Scientist: The target is a minor tail protein: MCWGRLGAGAGGWTPYTPTFTASGGGAALGNGLMDAEYTLNGDECHLRISFVAGSSTTFGTGGLRWGLPFTAAALPHASMFWAGSAMCSDTGLAYYPGMCRITGGVGYLVGISTTTAAGSTPTEWRPATPFTWATGDYASFGITYRIA

The starting minibinder is: MDMYDFMMDFAKQFGREEVMKNPEFAAMLEAARSGSGSRREMARAMVRFQENNWDELARRKKRA

Here is the predicted structure of the unmutated complex.
Amino acid sequence: MCWGRLGAGAGGWTPYTPTFTASGGGAALGNGLMDAEYTLNGDECHLRISFVAGSSTTFGTGGLRWGLPFTAAALPHASMFWAGSAMCSDTGLAYYPGMCRITGGVGYLVGISTTTAAGSTPTEWRPATPFTWATGDYASFGITYRIA
Amino acid sequence: MDMYDFMMDFAKQFGREEVMKNPEFAAMLEAARSGSGSRREMARAMVRFQENNWDELARRKKRA
């Protein structure tokens, strides 16, 4: 019997620093802040990311991306993804709840809001979606995915 | 840019004098100035500050 082997001291979360990029380039974390960690159960990765935009953070163009600690396992179809929860805050104005997703085989996640400040159709987070990202705005993500 | 510059720029955006008088913000600013806080710790503190002071920040109106 090896009860101590599976439960002893295990279950801690490992901190890491996500990369911050945009699909069209030009994003940089600058003096922004990250508080992110994961834990593994075999090849199953439980991941939490907290992001705060800094005053020198740039958002580039295209979809915003937060780097994973491990590349996600491939999925059989392009329409499939690993799904999680997210929310972001336009500081002092509004919260925007939503989801995050990981396309199979990629090394980043994206956020998607259920609403936008302009009332437009929900889509993945961009420099101006769900609001125009600025200093102090923040986001949190939670997801479980299988690693490659 | 470092965490101190970020916090000073944040304060300017939301009413520098009022934000800097807040004891919670002052503690974060001191940690940033002295180098005693990690980026992860400052991320948590920054979110906590904004959550604890949401109505005050909402009343401030400085978005460039």

Where do they meet?

Colleague: Binder helices 1 and 4 lie across the target's strands and neighbouring loops, covering L33, V52, Y95 and Y138, with the acidic D35 and D90 nearby. The structures, like the effect of each mutation, are computed rather than measured. Mutations are always in the binder, and each mutant is compared with the parent, the best design so far.

Scientist: Binder D9 hydrogen-bonds to target S55, R39 bonds to the G30 and G32 backbone, and R44 forms a salt bridge with D35. Might D9E/R39A/R44K be expected to bind more poorly?

Colleague: Yes, much poorer binding is expected, with no reliable pose. Even mutations that keep the charge alter reach and geometry, though any of the three could be responsible.

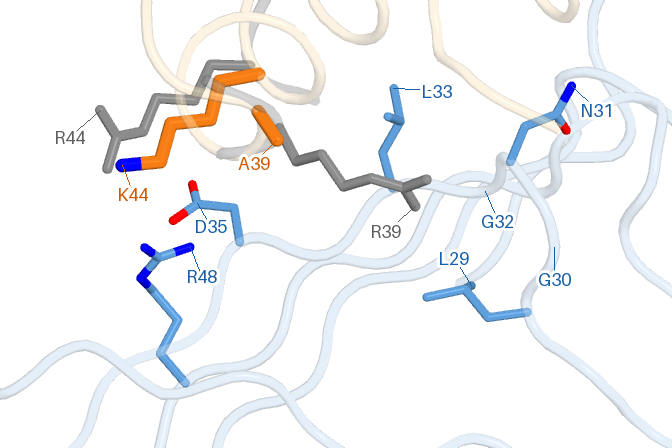
R39A/R44K overlaid on the parent's pose near target G30, G32 and D35, with old side chains gray, new ones orange and target residues blue. Throughout, dashed lines are the polar contacts of just the one model drawn; the text goes by what most predictions agree on, which may be fewer bonds.

Scientist: Binder R39 also touches target L33, and V47 rests on Y138. Assuming R39N/V47M, is binding predicted to drop?

Colleague: No, it's predicted to rise, making this the parent. N39 keeps the L33 contact without the backbone bonds, while M47 reaches target S50, V52 and Y138. Better hydrophobic coverage may help, but neither mutation is isolated.

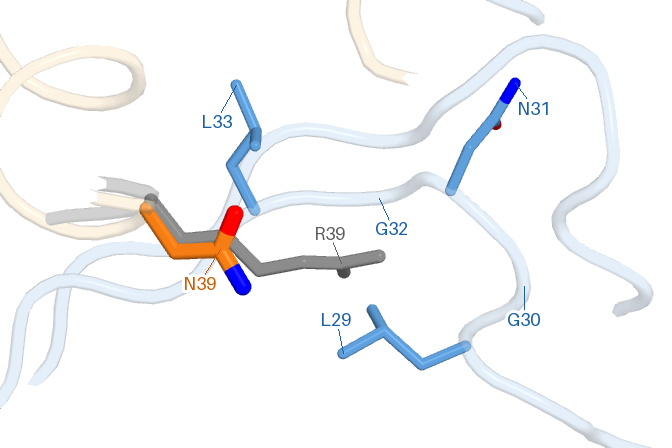
R39N beside target G30, G32 and L33.

Scientist: Binder M42 lies against target L33, and L57 grazes T91 and G92. True or false: M42E/L57R would cost binding.

Colleague: True, the predicted loss is large, and placement becomes uncertain. A carboxylate against leucine is a plausible cause, though R57 may contribute.

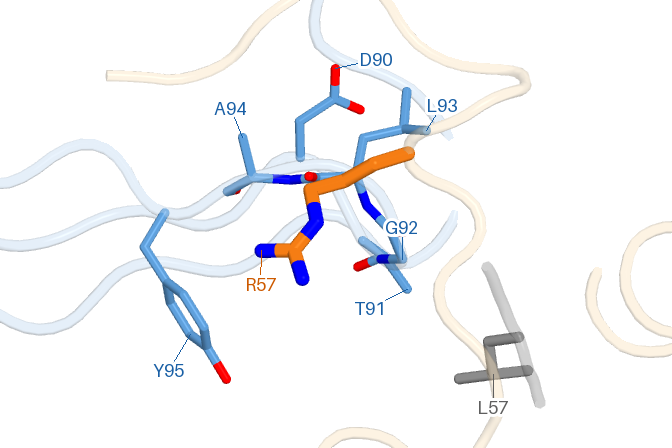
L57R overlaid on the parent's pose near target T91 and G92.

Scientist: Binder Q50 hydrogen-bonds to target T91 and G136, W54 spans S89 and T91 through Y95, and R63 brushes L93. How does Q50M/W54H/R63K affect the favourability of binding?

Colleague: It goes down sharply in the prediction, leaving no dependable pose. Histidine's smaller ring probably cannot cover what tryptophan does, but the mutations aren't separated.

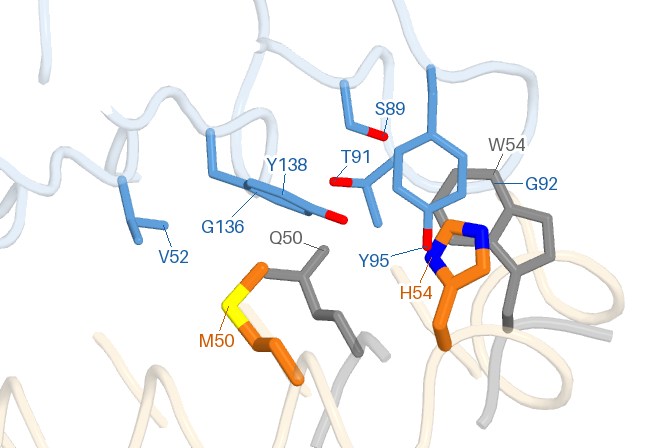
Q50M/W54H near target T91, Y95 and Y138.

Scientist: Binder D9 bonds to target S55, and F10 sits over G136. What happens to affinity with D9L/F10H?

Colleague: Predicted affinity falls steeply, with no convincing arrangement. Leucine cannot accept the serine's hydrogen bond, and histidine makes a more polar cover for glycine; either could matter.

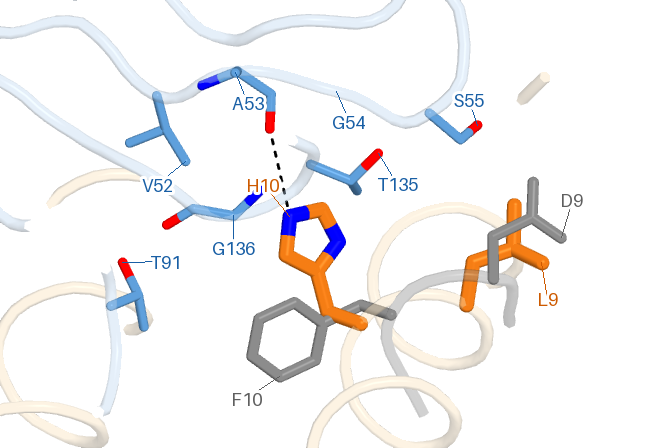
D9L/F10H near target S55 and G136.

Scientist: Binder M42 touches target L33, R44 pairs with D35, and A58 meets G92. Characterise the outcome of M42F/R44L/A58G.

Colleague: Severely impaired binding is predicted, without a trustworthy pose. Leucine cannot form the salt bridge, phenylalanine is less adaptable than methionine, and glycine may loosen the helix.

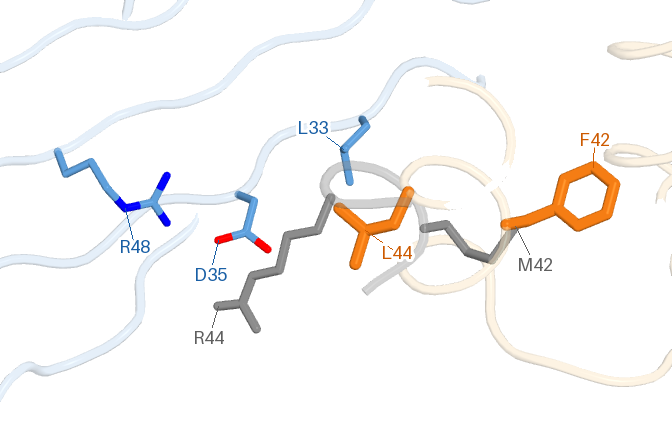
M42F/R44L beside target L33 and D35.

Scientist: Binder F6 nestles among target N31, L33, V52 through G54, and T135. D9 bonds to S55, and R40 pairs with D35 and E37. Might F6Y/D9E/R40H bind more poorly?

Colleague: Yes, far more poorly, the model suggests, and the pose is unresolved. The added hydroxyl may not fit, and histidine largely gives up the charge. D9E also recurs, still unisolated.

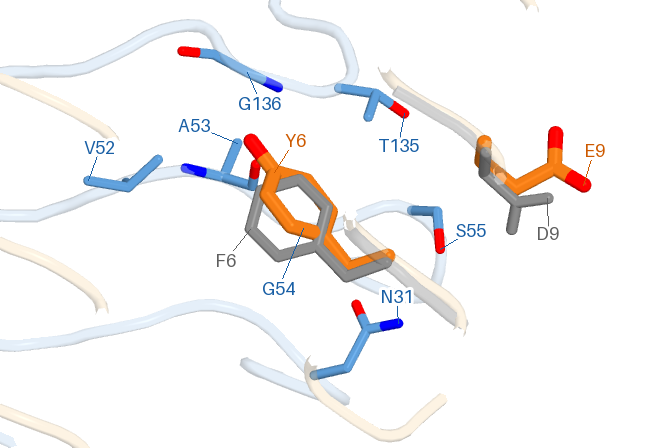
F6Y/D9E overlaid on the parent's pose near target N31, V52 and S55.

Scientist: Binder F10 covers target G136, M42 touches L33, and E51 hydrogen-bonds to Y95 and Y138. Should binding drop with F10T/M42W/E51I?

Colleague: Yes, a large drop is predicted, with no clear docking position. Lost aromatic cover, crowding by tryptophan and missing tyrosine bonds are all possible reasons.

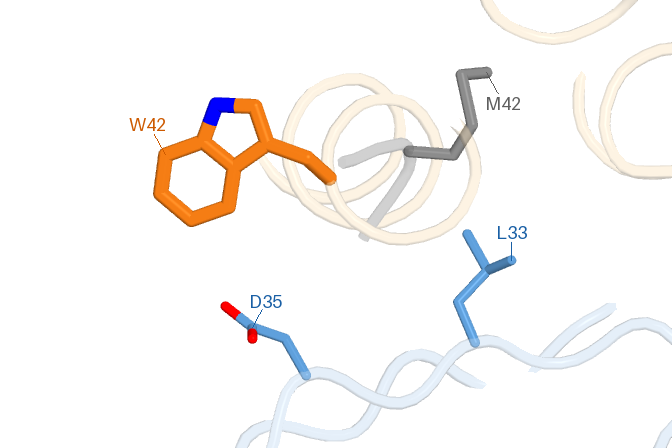
M42W overlaid on the parent's pose near target L33 and D35.

Scientist: Binder D2 and D5 skim target N31, D5 also skims S55, and M47 contacts S50, V52 and Y138. True or false: D2K/D5E/M47I would cost binding.

Colleague: False; it gains predicted binding and becomes the parent. K2 settles against target N31, E5 stays peripheral, and I47 keeps V52 and Y138. The S50 contact goes, as does binder M3's with L33, so the contacts don't fully explain the gain.

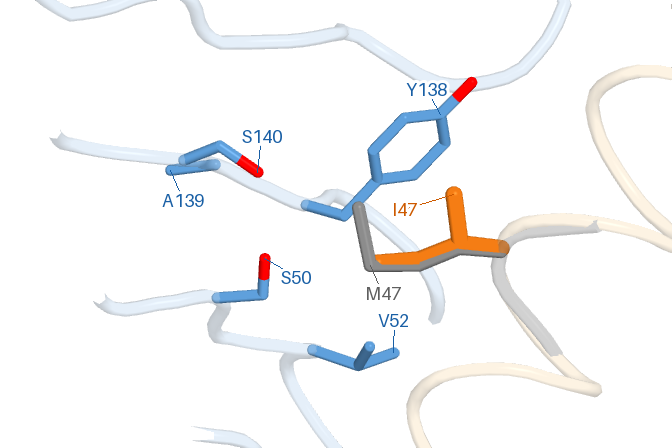
M47I beside target S50, V52 and Y138.

Scientist: Binder D9, R44 and A58 still meet target S55, D35 and G92, respectively. How does D9P/R44L/A58V affect favourability?

Colleague: Computed favourability plunges, and no pose is credible. Proline probably disrupts helix 1, while neither the S55 hydrogen bond nor the D35 salt bridge can form as before.

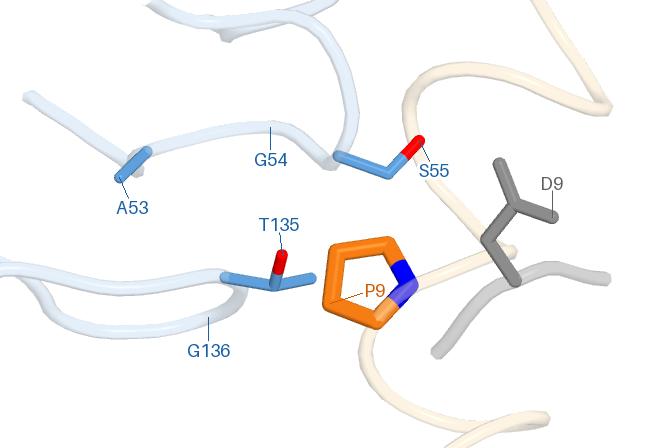
D9P overlaid on the parent's pose near target G54 and S55.

Scientist: Binder Q13 hydrogen-bonds to target T135, loop residue G37 has no consistent partner, and Q50 bonds to T91 and G136 beside Y138. What happens to affinity with Q13K/G37M/Q50M?

Colleague: Predicted affinity rises, and this becomes the parent. K13 bonds to the target's T135 backbone, M37 finds no lasting contact, and M50 fits against T91, G136 and Y138. Nonpolar packing may replace glutamine's bonds adequately. Q50M's earlier poor showing could therefore reflect its companions.

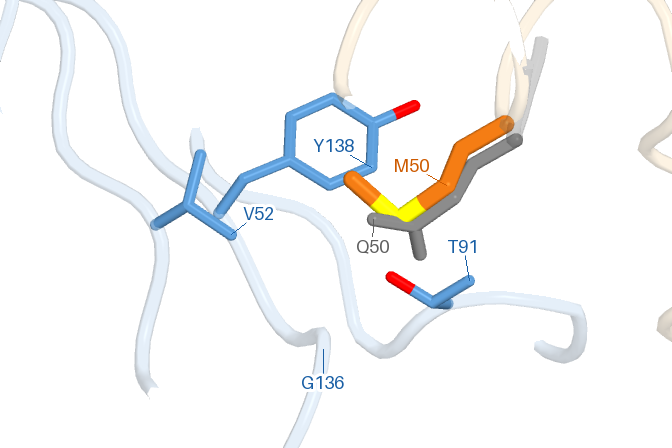
Q50M among target T91, G136 and Y138.

Scientist: Binder M50 now fills that spot, and E51 bonds to target Y95 and Y138. Characterise M50Y/E51D.

Colleague: Binding is predicted to be greatly impaired, with no settled pose. Tyrosine may be too bulky, and aspartate too short to reach both hydroxyls.

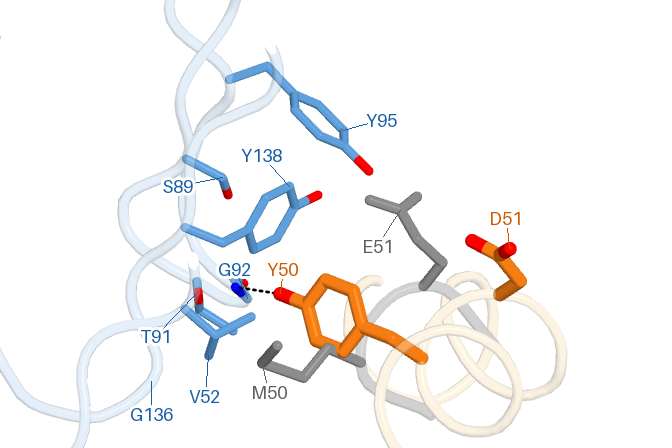
M50Y/E51D near target T91, Y95 and Y138.

Scientist: Binder I47 rests on target V52 and Y138, next to E51's tyrosine bonds. Might I47Q/E51F bind more poorly?

Colleague: Yes, poorer binding is expected, though a pose remains. Q47 keeps the same partners, but F51 only grazes target Y95. Binder W54 loses S89 and Y138, while K61 gains G92. The missing hydrogen bonds and a polar amide against valine may both hurt.

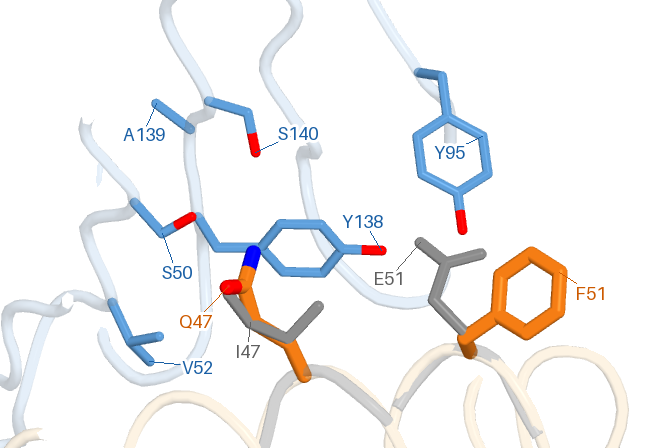
I47Q/E51F near target V52, Y95 and Y138.

Scientist: Binder N39 touches target L33, R40 lies on P15 and D35, and W54 stretches from S89 to Y95 and Y138. Assuming N39S/R40Q/W54H, is binding predicted to drop?

Colleague: Yes, it's predicted to drop. S39 makes only glancing contacts, Q40 loses target P15, and H54 retains just Y95, now with a hydrogen bond. That bond probably cannot repay the lost coverage.

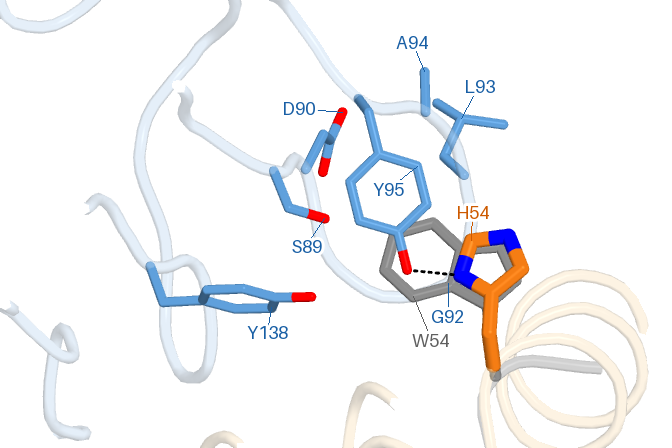
W54H near target S89, L93 and Y95.

Scientist: Binder F6 sits by target L33 and V52, F10 covers G136, and L57 brushes T91 and G92. True or false: F6Q/F10E/L57D would cost binding.

Colleague: True, a heavy loss is predicted, with no reliable placement. Polar replacements probably strip helix 1 of its hydrophobic face.

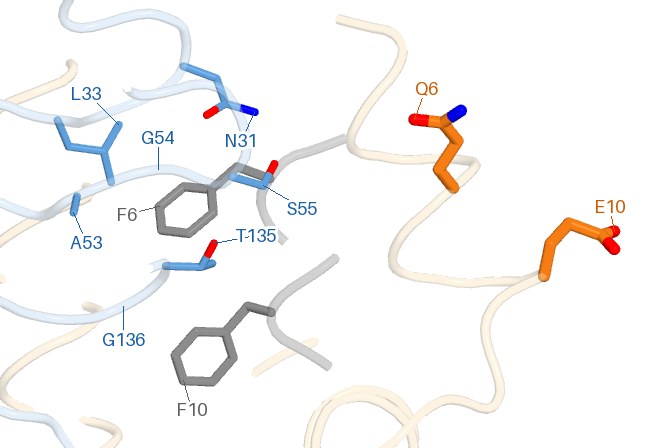
F6Q/F10E overlaid on the parent's pose near target L33, G54 and G136.

Scientist: With binder F6 in that niche, N39 on target L33 and R44 paired with D35, how does F6L/N39H/R44A affect favourability?

Colleague: It goes far down in the model, and the pose is uncertain. Leucine may underfill the niche, and alanine cannot make the salt bridge; histidine's part is unclear.

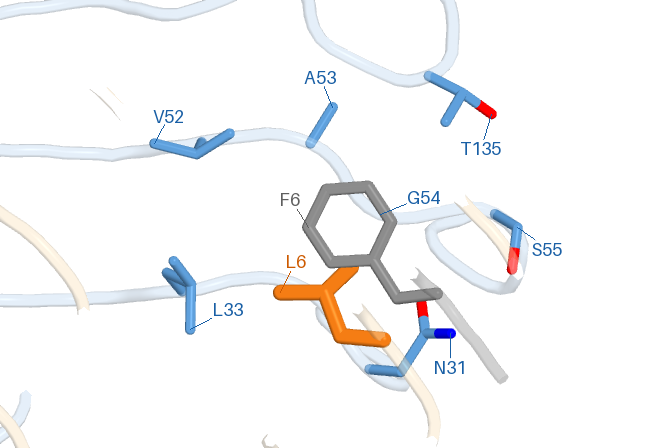
F6L among target N31, L33 and V52.

Scientist: Binder D9 bonds to target S55 and E51 to the tyrosines, while K61 now pairs with D90, bonds to T91's backbone and touches L93. What happens to affinity with D9N/E51G/K61L?

Colleague: Predicted affinity falls sharply, without a dependable pose. Asparagine could still hydrogen-bond, but glycine and leucine cannot supply the other polar links, which may explain it.

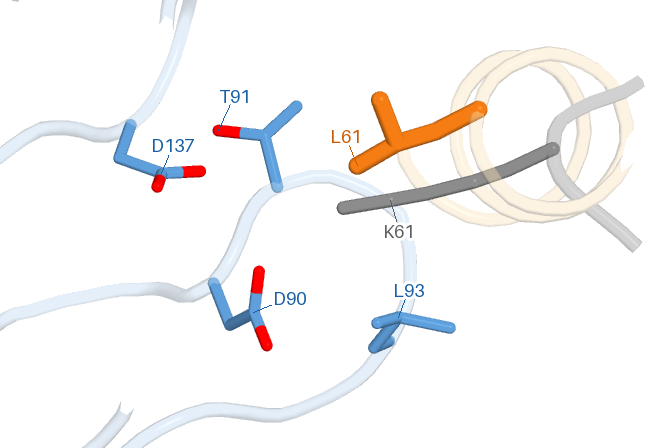
K61L near target D90, T91 and L93.

Scientist: Which design comes out best?

Colleague: The one carrying D2K/D5E/Q13K/G37M/R39N/V47I/Q50M, predicted to bind far better than the start, with a confidently modelled interface: MKMYEFMMDFAKKFGREEVMKNPEFAAMLEAARSGSMSNREMARAMIRFMENNWDELARRKKRA

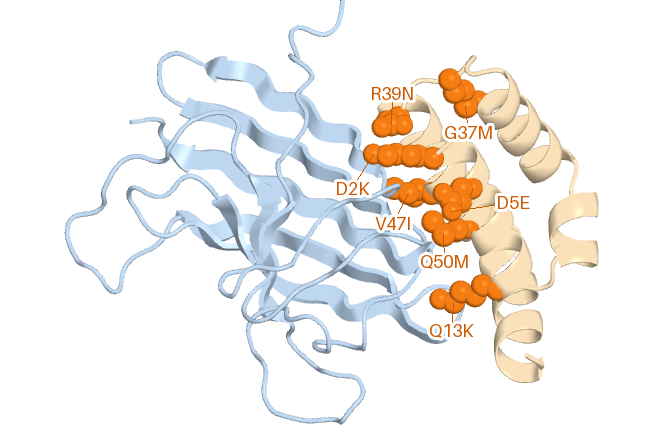
The final complex, with target pale blue, binder pale orange and mutated side chains as orange spheres.

Scientist: What does this target want from a binder?

Colleague: The predictions favor a hydrophobic centre. Binder F6 fills the niche by target L33 and V52, F10 covers G136, and M42, A43 and M46 surround L33. Isoleucine or methionine at binder position 47 and methionine at 50 suit target Y138, while W54 supplies a broad ring over the stretch from S89 to Y95.

Around that centre, they favor specific polar pairs: binder D9 with target S55, K13 with the T135 backbone, R44 with D35, E51 with Y95 and Y138, and K61 with D90.

They disfavor shrinking the aromatics, putting charge or extra bulk into the centre, removing those polar links, and placing proline or glycine within the helices. Because every mutant combines mutations, each single-position preference remains an inference.